# Editing an antibody against YjcF

YjcF is a putative N-acetyltransferase from bacteria. The site considered here is a largely helical surface, bordered by short stretches of strand and loop.

Target sequence: MTSRVVSEVEHGSPLYRECVALRLAVLRTPLGLSFTEDELQRESASLHLVCHDGQNLVGCLVLVPLADGEIKMRQVAVAPETQGRGIGRSLVDASETLARHRGFTLMTLHARTTAVPFYERLGYETVGDEFEEVTVPHRAMQKRL

The starting binder was an antibody Fv: VH: QVQLQESGPGLVKPSETLSLTCTVSGFSVAFNVWHWVRQAPGKGLEWLGVIYFARLTDYNTPFTSRLTISVDTSKNQFSLKLSSVTAADTAVYYCARSFDGYLDHWGQGTLVTVSS VL: EIVLTQSPDFQSVTPKEKVTITCRASQSVKKYLHWYQQKPDQSPKLLIKHASTLESGIPSRFSGSGSGTDFTLTINSLEAEDAATYYCQQSDSWPYTFGQGTKLEIK

Predicted structure:
Amino acid sequence: MTSRVVSEVEHGSPLYRECVALRLAVLRTPLGLSFTEDELQRESASLHLVCHDGQNLVGCLVLVPLADGEIKMRQVAVAPETQGRGIGRSLVDASETLARHRGFTLMTLHARTTAVPFYERLGYETVGDEFEEVTVPHRAMQKRL
Amino acid sequence: QVQLQESGPGLVKPSETLSLTCTVSGFSVAFNVWHWVRQAPGKGLEWLGVIYFARLTDYNTPFTSRLTISVDTSKNQFSLKLSSVTAADTAVYYCARSFDGYLDHWGQGTLVTVSS
Amino acid sequence: EIVLTQSPDFQSVTPKEKVTITCRASQSVKKYLHWYQQKPDQSPKLLIKHASTLESGIPSRFSGSGSGTDFTLTINSLEAEDAATYYCQQSDSWPYTFGQGTKLEIK
């Protein structure tokens, strides 16, 4: 019934490159933006999660370790034809589990304003005022782990 | 069930452009990774290039000046154009899908002959 | 570009025998090496992914091993239907490349 798996992906692997392509299609191309090679190379220090259903890539995200037990969730992308199936929740849940195992105590993120209700249902709270990031309104959000 | 089907002219004149289309069912062409691979008669497999998520392309080095891979999301198709063909471009052309680096679905292949 | 060299180019084999085909990469491809079977007038068919993982629906007489630069495809107890050309392919880096192929025939 559920063949959905969330797993960690090696930076530079074929699956990582597929995740980058999904992030491009979902997050950047609609805005007329892309990724630079430098941005992608700097992600070698980050943790990369993928969700796949059988051999179909359905979602991914990036976790960026920061100081003082903080880890930042970025680049959450879910394939449009699979939305409404809980893929985003599965990715967030797995991210929190991984972060706790690695000793992090605070998860932070910048949500597009339209995605704030999704993260609120998952126990995240807004921090500060709306701001613009990559030409789109955003809110900072956090959850204690 | 995923299916890929190549289509296009089987005969192309030298110096003209070879044009093929792969029609995809079962996967969205916009949110997957698509390849062209060819095989000259009696020879091995030759990777031509890839397009992923309807935008990013990489082409095998000998083809960078002649090859274009593109996507038509409204028809769920991706296409190959190879310009300035010669007899050396006679081959069976395959479209294929990859996941995590391996090519897990292949079309049936279509023979294209380059001849006067 | 990563060159994959298969050995042997050709082998004539008696049914029920064990067959070993090797693939050597010009530089490490880690585990990102895959094996395909191609019968006459057919498209290639994935057998082994990531060096040693058997694709669903492939008979267990097929197995793969290796990492880095040296890889092996093994067919234990060859069947007549295994007469085909076998290719290795790497996905560690662009461009993806294939080995030159190994043709197996049945005696």
């Amino acid at each position: 019934m559920t063949s959905r798996v969330v797993s960690e992906v090696e930076h530079g692997s074929p699956l990582y490159r597929e995740c980058v392509a999904l992030r491009l299609a979902v997050l950047r191309t609609p805005l007329g933006l892309s990724f630079t090679e430098d941005e992608l190379q700097r992600e070698s220090a980050s943790l990369h999660l993928v969700c796949h259903d059988g051999q179909n890539l359905v979602g991914c995200l990036v976790l960026v370790p920061l100081a003082d037990g903080e880890i930042k969730m970025r680049q959450v992308a879910v394939a449009p034809e699979t939305q409404g199936r809980g893929i985003g929740r599965s990715l967030v849940d797995a991210s929190e589990t991984l972060a706790r195992h690695r000793g992090f105590t605070l998860m932070t993120l910048h949500a597009r304003t339209t995605a704030v209700p999704f993260y609120e249902r998952l126990g995240y709270e807004t921090v500060g005022d709306e701001f613009e990031e990559v030409t789109v309104p955003h809110r900072a959000m956090q959850k204690r782990l | 069930q995923v299916q890929l089907q190549e289509s296009g002219p089987g005969l192309v004149k030298p110096s003209e452009t070879l044009s093929l289309t792969c029609t995809v069912s079962g996967f969205s062409v916009a949110f997957n990774v698509w390849h062209w691979v060819r095989q000259a008669p009696g020879k091995g497999l030759e990777w031509l290039g890839v397009i992923y998520f309807a935008r990013l392309t990489d082409y095998n080095t000998p083809f960078t000046s002649r090859l274009t891979i593109s996507v038509d999301t409204s028809k769920n198709q991706f296409s190959l154009k190879l310009s300035s063909v010669t007899a050396a471009d006679t081959a069976v052309y395959y479209c294929a899908r990859s996941f995590d680096g391996y090519l897990d679905h292949w079309g049936q292949g279509t023979l294209v002959t380059v001849s006067s | 570009e990563i060159v994959l060299t298969q050995s042997p180019d050709f082998q004539s084999v008696t049914p029920k025998e064990k067959v070993t085909i090797t693939c050597r990469a010009s530089q490490s491809v880690k585990k990102y090496l895959h094996w395909y079977q191609q019968k006459p007038d057919q498209s290639p068919k994935l057998l082994i992914k990531h060096a040693s993982t058997l694709e669903s629906g492939i008979p267990s007489r097929f197995s793969g091993s290796g990492s880095g630069t040296d890889f092996t495809l093994t067919i234990n107890s060859l069947e007549a239907e295994d007469a085909a050309t076998y290719y290795c392919q790497q996905s560690d880096s662009w461009p993806y490349t294939f080995g030159q192929g190994t043709k197996l025939e049945i005696k």

None of these binders was made or tested, and all structures and binding effects are predictions. Binder residues are marked HC (heavy chain) or LC (light chain), and unmarked residues belong to the target. Numbering runs sequentially along each chain. A script chose the edits, and each variant was built on and compared with the best design so far, called the template.

## LC Ser91 to Asp

For the LC Ser91 to Asp variant, the predicted interface was far worse. In the template, this CDR-L3 serine hydrogen-bonded through its backbone to the target's Arg17. An aspartate near an arginine might look attractive, but a backbone bond does not mean the side chain has room for a charge. The variant had no reliable pose, so the cause remained uncertain, and the edit was dropped.

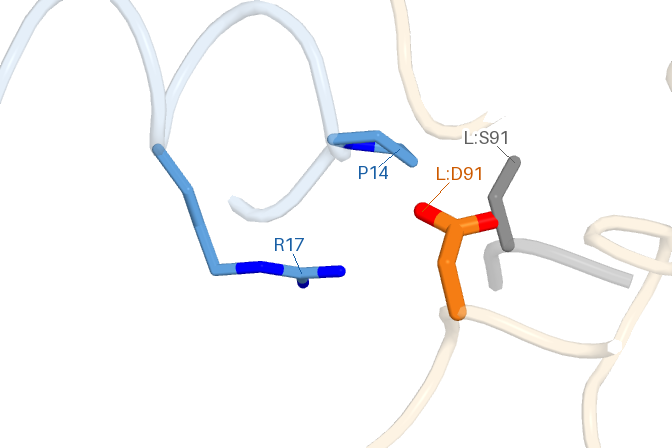
LC Ser91 to Asp, with the old side chain in gray, the new one in orange, and the target's Pro14 and Arg17 in blue. The close-ups each come from a single predicted structure, whose polar contacts are dashed; only those that persist from model to model count as bonds in the text.

## HC Phe53 to Ser, HC Arg97 to Met and LC Glu55 to Lys

Adding HC Phe53 to Ser, HC Arg97 to Met and LC Glu55 to Lys was expected to make binding much weaker. HC Phe53 had rested against the helical residues Ala21, Leu22 and Ala25. HC Arg97 had hydrogen-bonded to Asn56 and the backbone of Gln55, a residue LC Glu55 only grazed. Serine offers little nonpolar surface and methionine cannot supply arginine's hydrogen bonds, so either could have hurt. No dependable pose emerged, and the template stayed.

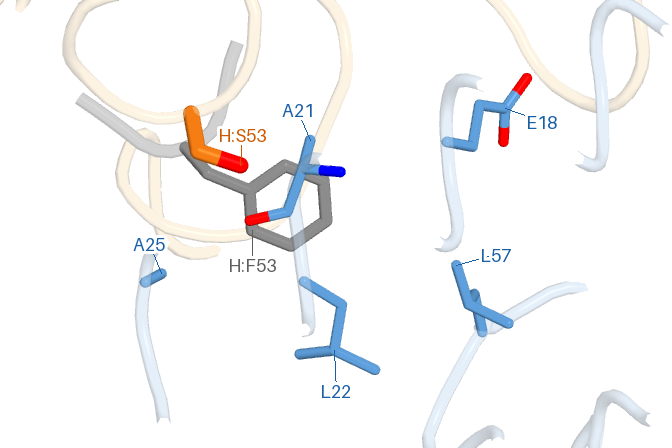
HC Phe53 to Ser beside the target's Glu18, Ala21, Leu22, Ala25 and Leu57.

## HC Asp100 to Ser

Consider HC Asp100 to Ser, which greatly worsened predicted binding. This CDR-H3 aspartate lay against Leu15 and hydrogen-bonded to its backbone, while its own backbone bonded to Glu18. Carboxylates suit the exposed backbone amides near the start of a helix, and a shorter, neutral serine was probably a poor substitute. The variant could not be placed with confidence and was set aside.

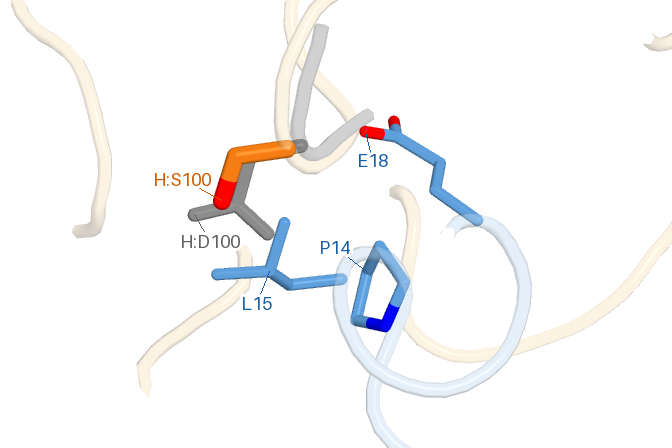
HC Asp100 to Ser with the target's Pro14, Leu15 and Glu18.

## HC Arg55 to Trp, HC Asp100 to Leu and HC Tyr102 to Glu

The computed outcome of HC Arg55 to Trp, HC Asp100 to Leu and HC Tyr102 to Glu was a strongly destabilized complex. HC Arg55 had touched Leu24 and Thr29, and HC Tyr102 had leaned on Gln55 and hydrogen-bonded to it. Losing the aspartate that gripped the Leu15 backbone may again have mattered, but the edits came together and gave no trustworthy pose. None was kept.

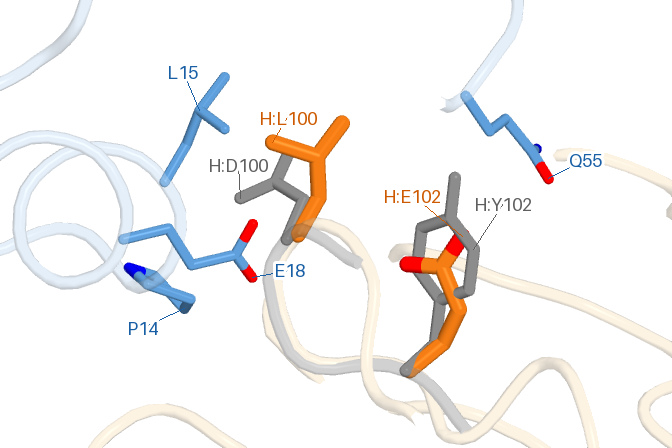
HC Asp100 to Leu and HC Tyr102 to Glu, laid onto the template's pose, with the target's Pro14, Leu15, Glu18 and Gln55.

## HC Gly101 to Asn

It seemed that HC Gly101 to Asn left predicted affinity far lower. The glycine's backbone had hydrogen-bonded to Glu18. Glycine fits tight spaces and unusual turns, so a side chain here may have crowded the interface or reshaped CDR-H3. There was no firm pose to check this against, and the glycine stayed.

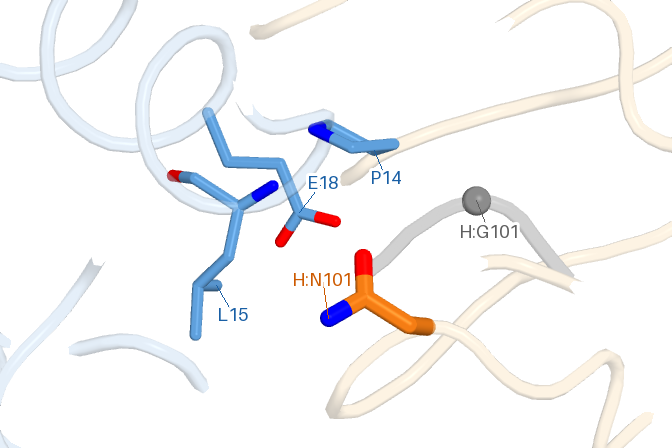
HC Gly101 to Asn near the target's Pro14, Leu15 and Glu18.

## HC Phe99 to Pro

For the binder carrying HC Phe99 to Pro, modelled association was heavily disfavored relative to the template. The phenylalanine bridged the helix and strand parts of the site, contacting Leu15, His52, Gln55 and Leu57. Proline lacks that reach and also constrains the backbone, and either change could explain the result. The variant found no convincing pose and was discarded.

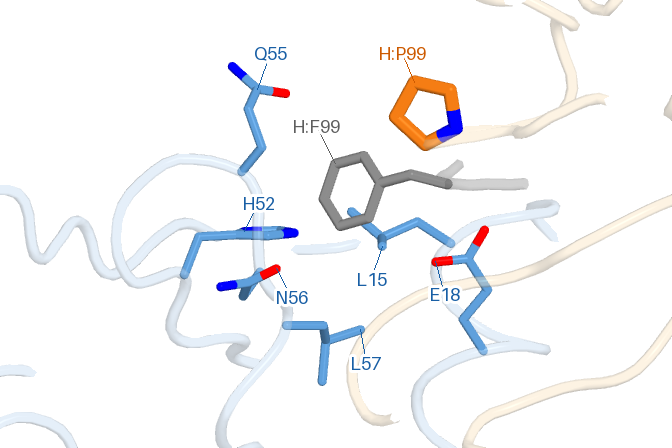
HC Phe99 to Pro among the target's Leu15, His52, Gln55, Asn56 and Leu57.

## HC Ser98 to Asp, HC Gly101 to Asp and LC Glu55 to Arg

For the variant combining HC Ser98 to Asp, HC Gly101 to Asp and LC Glu55 to Arg, predicted binding was far worse. HC Ser98 had brushed Glu18, the backbone partner of HC Gly101, while LC Glu55 sat at the fringe of Gln55. New carboxylates beside Glu18 would plausibly repel it, and the glycine was lost once more. With the pose unresolved, no single edit could be blamed, and the template was unchanged.

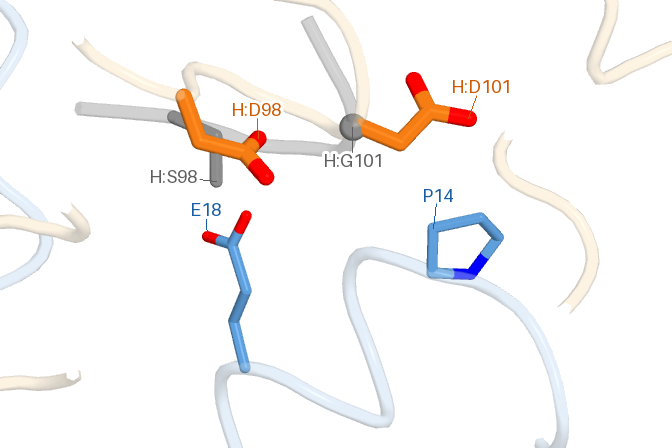
HC Gly101 to Asp and HC Ser98 to Asp with the target's Pro14 and Glu18.

## HC Phe31 to Trp, HC Phe53 to Tyr and LC Asp92 to Gln

Adding HC Phe31 to Trp, HC Phe53 to Tyr and LC Asp92 to Gln was predicted to make binding tighter. In CDR-H1, HC Trp31 kept the phenylalanine's contacts with Leu22, Ala25, Pro80 and Glu81 and also reached Val26. HC Tyr53 stayed against Ala21 and Leu22 but left Ala25, and LC Gln92 preserved the backbone hydrogen bond to Arg17.

The larger tryptophan ring may have covered this mostly nonpolar patch more fully, although no variant isolated its effect. All three edits went into the new template.

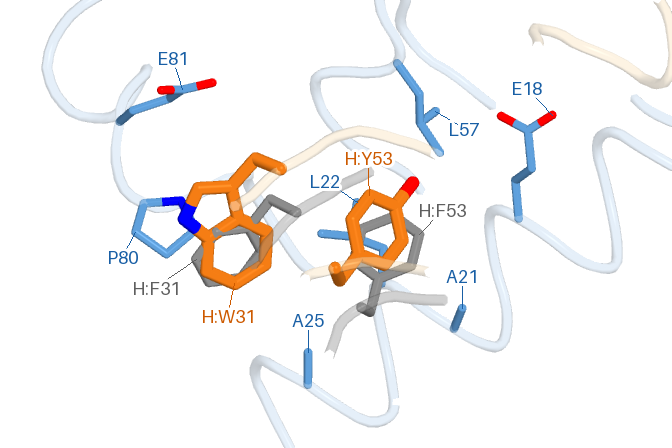
HC Phe31 to Trp and HC Phe53 to Tyr with the target's Ala21, Leu22, Ala25, Pro80 and Glu81.

## HC Phe99 to Asn, HC Tyr102 to Lys and HC Asp104 to Thr

Consider HC Phe99 to Asn, HC Tyr102 to Lys and HC Asp104 to Thr, which together sharply worsened computed binding. HC Asn99 still touched Asn56 and made a hydrogen bond to the Leu57 backbone, but gave up the ring's contacts with Leu15, His52 and Gln55. HC Lys102 lost the tyrosine's hydrogen bond to Gln55, and HC Thr104 lost the aspartate's faint contact there.

The binder shifted, gaining CDR-H2 contacts with Arg17, Leu24 and Thr29 while HC Trp31 came away from Leu22 and Glu81. This suggested that CDR-H3 helped position the other loops. The edits were dropped.

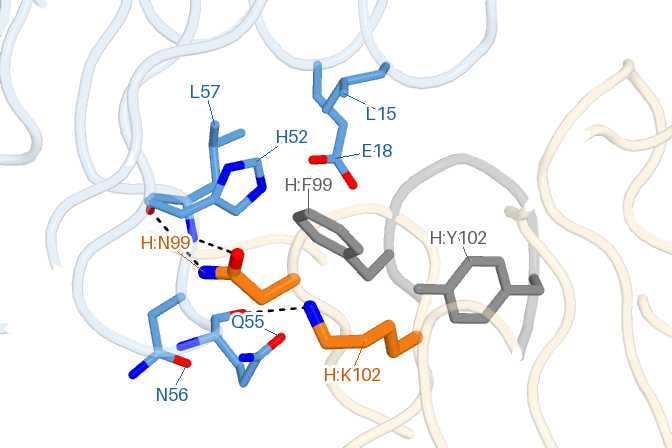
HC Phe99 to Asn and HC Tyr102 to Lys with the target's Leu15, His52, Gln55, Asn56 and Leu57.

## HC Arg55 to Val

The modelled outcome of HC Arg55 to Val was a more stable complex. In the current template, this CDR-H2 arginine had no lasting contact with the target, whereas valine settled against Leu24 and Ala25. A compact, nonpolar side chain probably suited that helix surface better than a long, charged one. Elsewhere, HC Asp104 and the framework residue LC Lys49 gained hydrogen bonds to Gln55. This variant became the template.

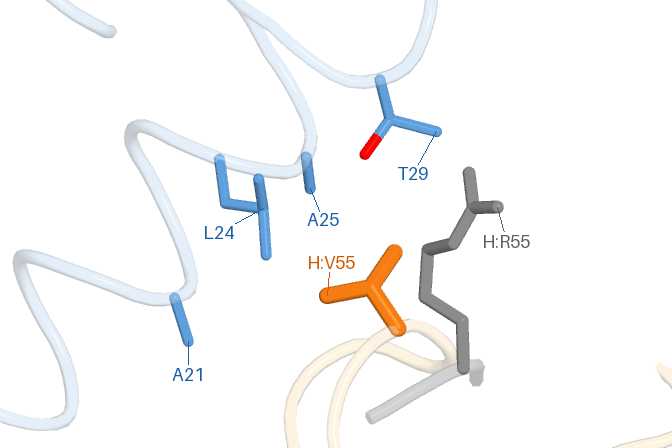
HC Arg55 to Val beside the target's Ala21, Leu24, Ala25 and Thr29.

## HC Tyr52 to Phe

HC Tyr52 to Phe appeared to leave computed affinity lower. Both rings lay against Glu18 and Ala21, so the contacts did not explain the difference. The hydroxyl may simply have suited the partly polar surroundings. The tyrosine was retained.

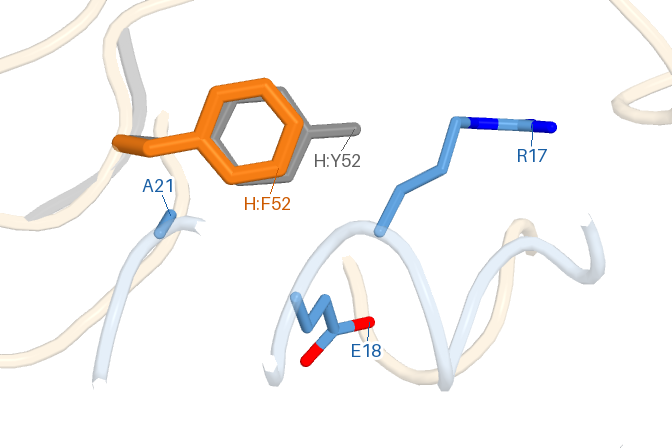
HC Tyr52 to Phe with the target's Arg17, Glu18 and Ala21.

## HC Tyr53 to Ile

For the binder carrying HC Tyr53 to Ile, predicted association was less favorable than the template's. Isoleucine kept Ala21 and Leu22 but no longer reached Leu57. New contacts formed elsewhere, including a salt bridge from HC Asp58 to Arg17, yet HC Phe99 left Asn56, and HC Asp104 and LC Lys49 lost their bonds to Gln55. The longer aromatic side chain seemed better able to span helix and strand, and it stayed.

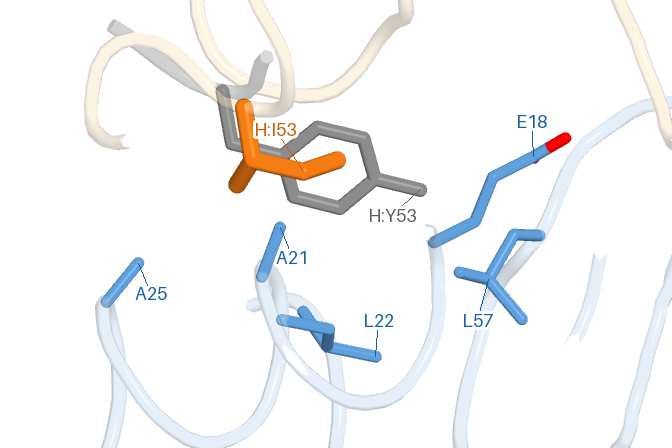
HC Tyr53 to Ile near the target's Glu18, Ala21, Leu22, Ala25 and Leu57.

## HC Arg97 to Leu

For the HC Arg97 to Leu variant, the interface was computed to bind worse. Leucine could not replace the arginine's hydrogen bonds to Asn56 and the Gln55 backbone, and it made no persistent contact. The pose moved, drawing HC Tyr52 onto Arg17 and HC Tyr53 onto Glu18, while HC Phe27 lost Asn56, HC Trp31 lost Leu22 and HC Leu56 lost Leu24. The arginine apparently anchored the binder to the strand, and it was kept.

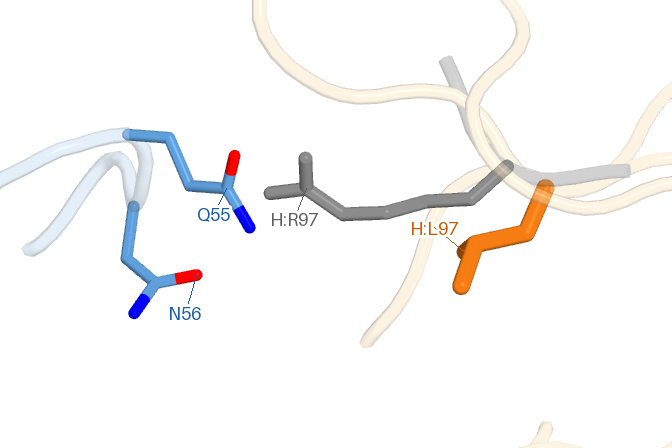
HC Arg97 to Leu with the target's Gln55 and Asn56.

## HC Arg97 to Gln

Adding HC Arg97 to Gln was expected to make binding far weaker. Glutamine can donate hydrogen bonds, but here it only skimmed Gln55 and Asn56. HC Asn32 picked up a bond to Asn56, while HC Phe99 lost that residue and HC Asp104 and LC Lys49 lost their bonds to Gln55. Together with the leucine variant, this suggested that the position needed arginine's reach and guanidinium group, with polarity alone falling short. The template stood.

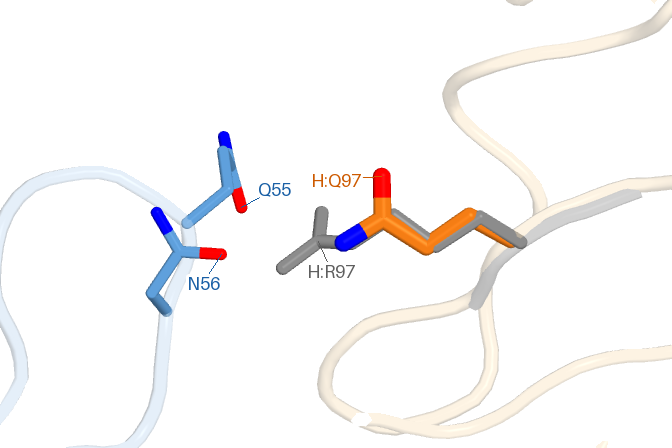
HC Arg97 to Gln with the target's Gln55 and Asn56.

## LC Trp94 to Leu

Consider LC Trp94 to Leu, which improved predicted binding. Both side chains made only glancing contact with Arg17, but the surroundings rearranged. LC Ser91 and LC Gln92 lost their backbone hydrogen bonds to Arg17, which instead formed a salt bridge with HC Asp58 and lay against HC Tyr52 and HC Leu56, the latter leaving Leu24. Removing the bulky ring may have let Arg17 settle toward the heavy chain. The edit was carried forward.

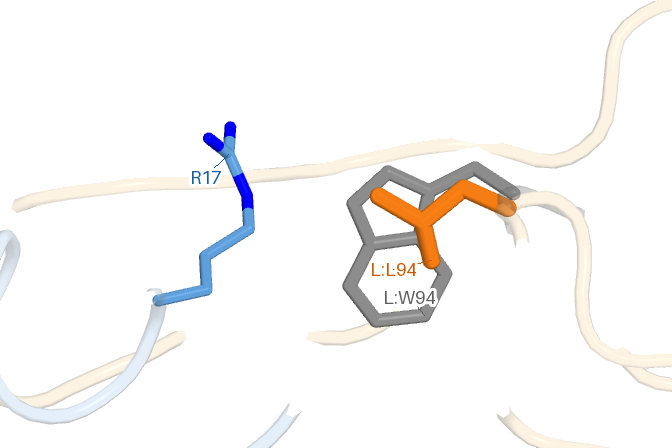
LC Trp94 to Leu beside the target's Arg17.

## The resulting design

The best design combined HC Phe31 to Trp, HC Phe53 to Tyr, HC Arg55 to Val, LC Asp92 to Gln and LC Trp94 to Leu. Its predicted binding was far better than the starting binder's, and its interface was modelled with confidence.

Final sequence: VH: QVQLQESGPGLVKPSETLSLTCTVSGFSVAWNVWHWVRQAPGKGLEWLGVIYYAVLTDYNTPFTSRLTISVDTSKNQFSLKLSSVTAADTAVYYCARSFDGYLDHWGQGTLVTVSS VL: EIVLTQSPDFQSVTPKEKVTITCRASQSVKKYLHWYQQKPDQSPKLLIKHASTLESGIPSRFSGSGSGTDFTLTINSLEAEDAATYYCQQSQSLPYTFGQGTKLEIK

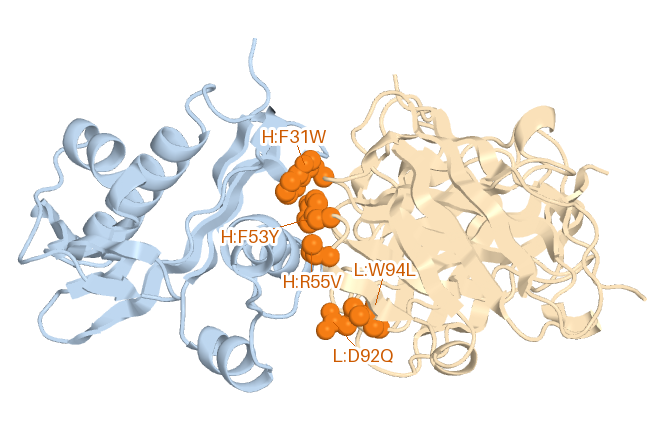
The whole final complex, with the target in pale blue, the binder in pale orange and the side chains that differ from the start as orange spheres.

## What YjcF wants from a binder

The predictions favored leaving CDR-H3 intact. That meant arginine at HC 97 to bond with Gln55 and Asn56, phenylalanine at HC 99 between Leu15 and the strands, aspartate at HC 100 for the Leu15 backbone, and glycine at HC 101. HC Tyr102 also engaged Gln55, though it was never edited alone.

Along the nonpolar helix face, they favored a compact hydrophobic residue at HC 55, tyrosines at HC 52 and HC 53, and a large aromatic at HC 31, where the support came from a combined edit. Around Arg17, they preferred leucine to tryptophan at LC 94, with HC Asp58 supplying the opposite charge.

The predictions argued against shortening the CDR-H3 anchors, placing aspartate at LC 91 and, less certainly, adding acids beside Glu18. New contacts on the helix did not make up for a loosened hold on Gln55 and Asn56.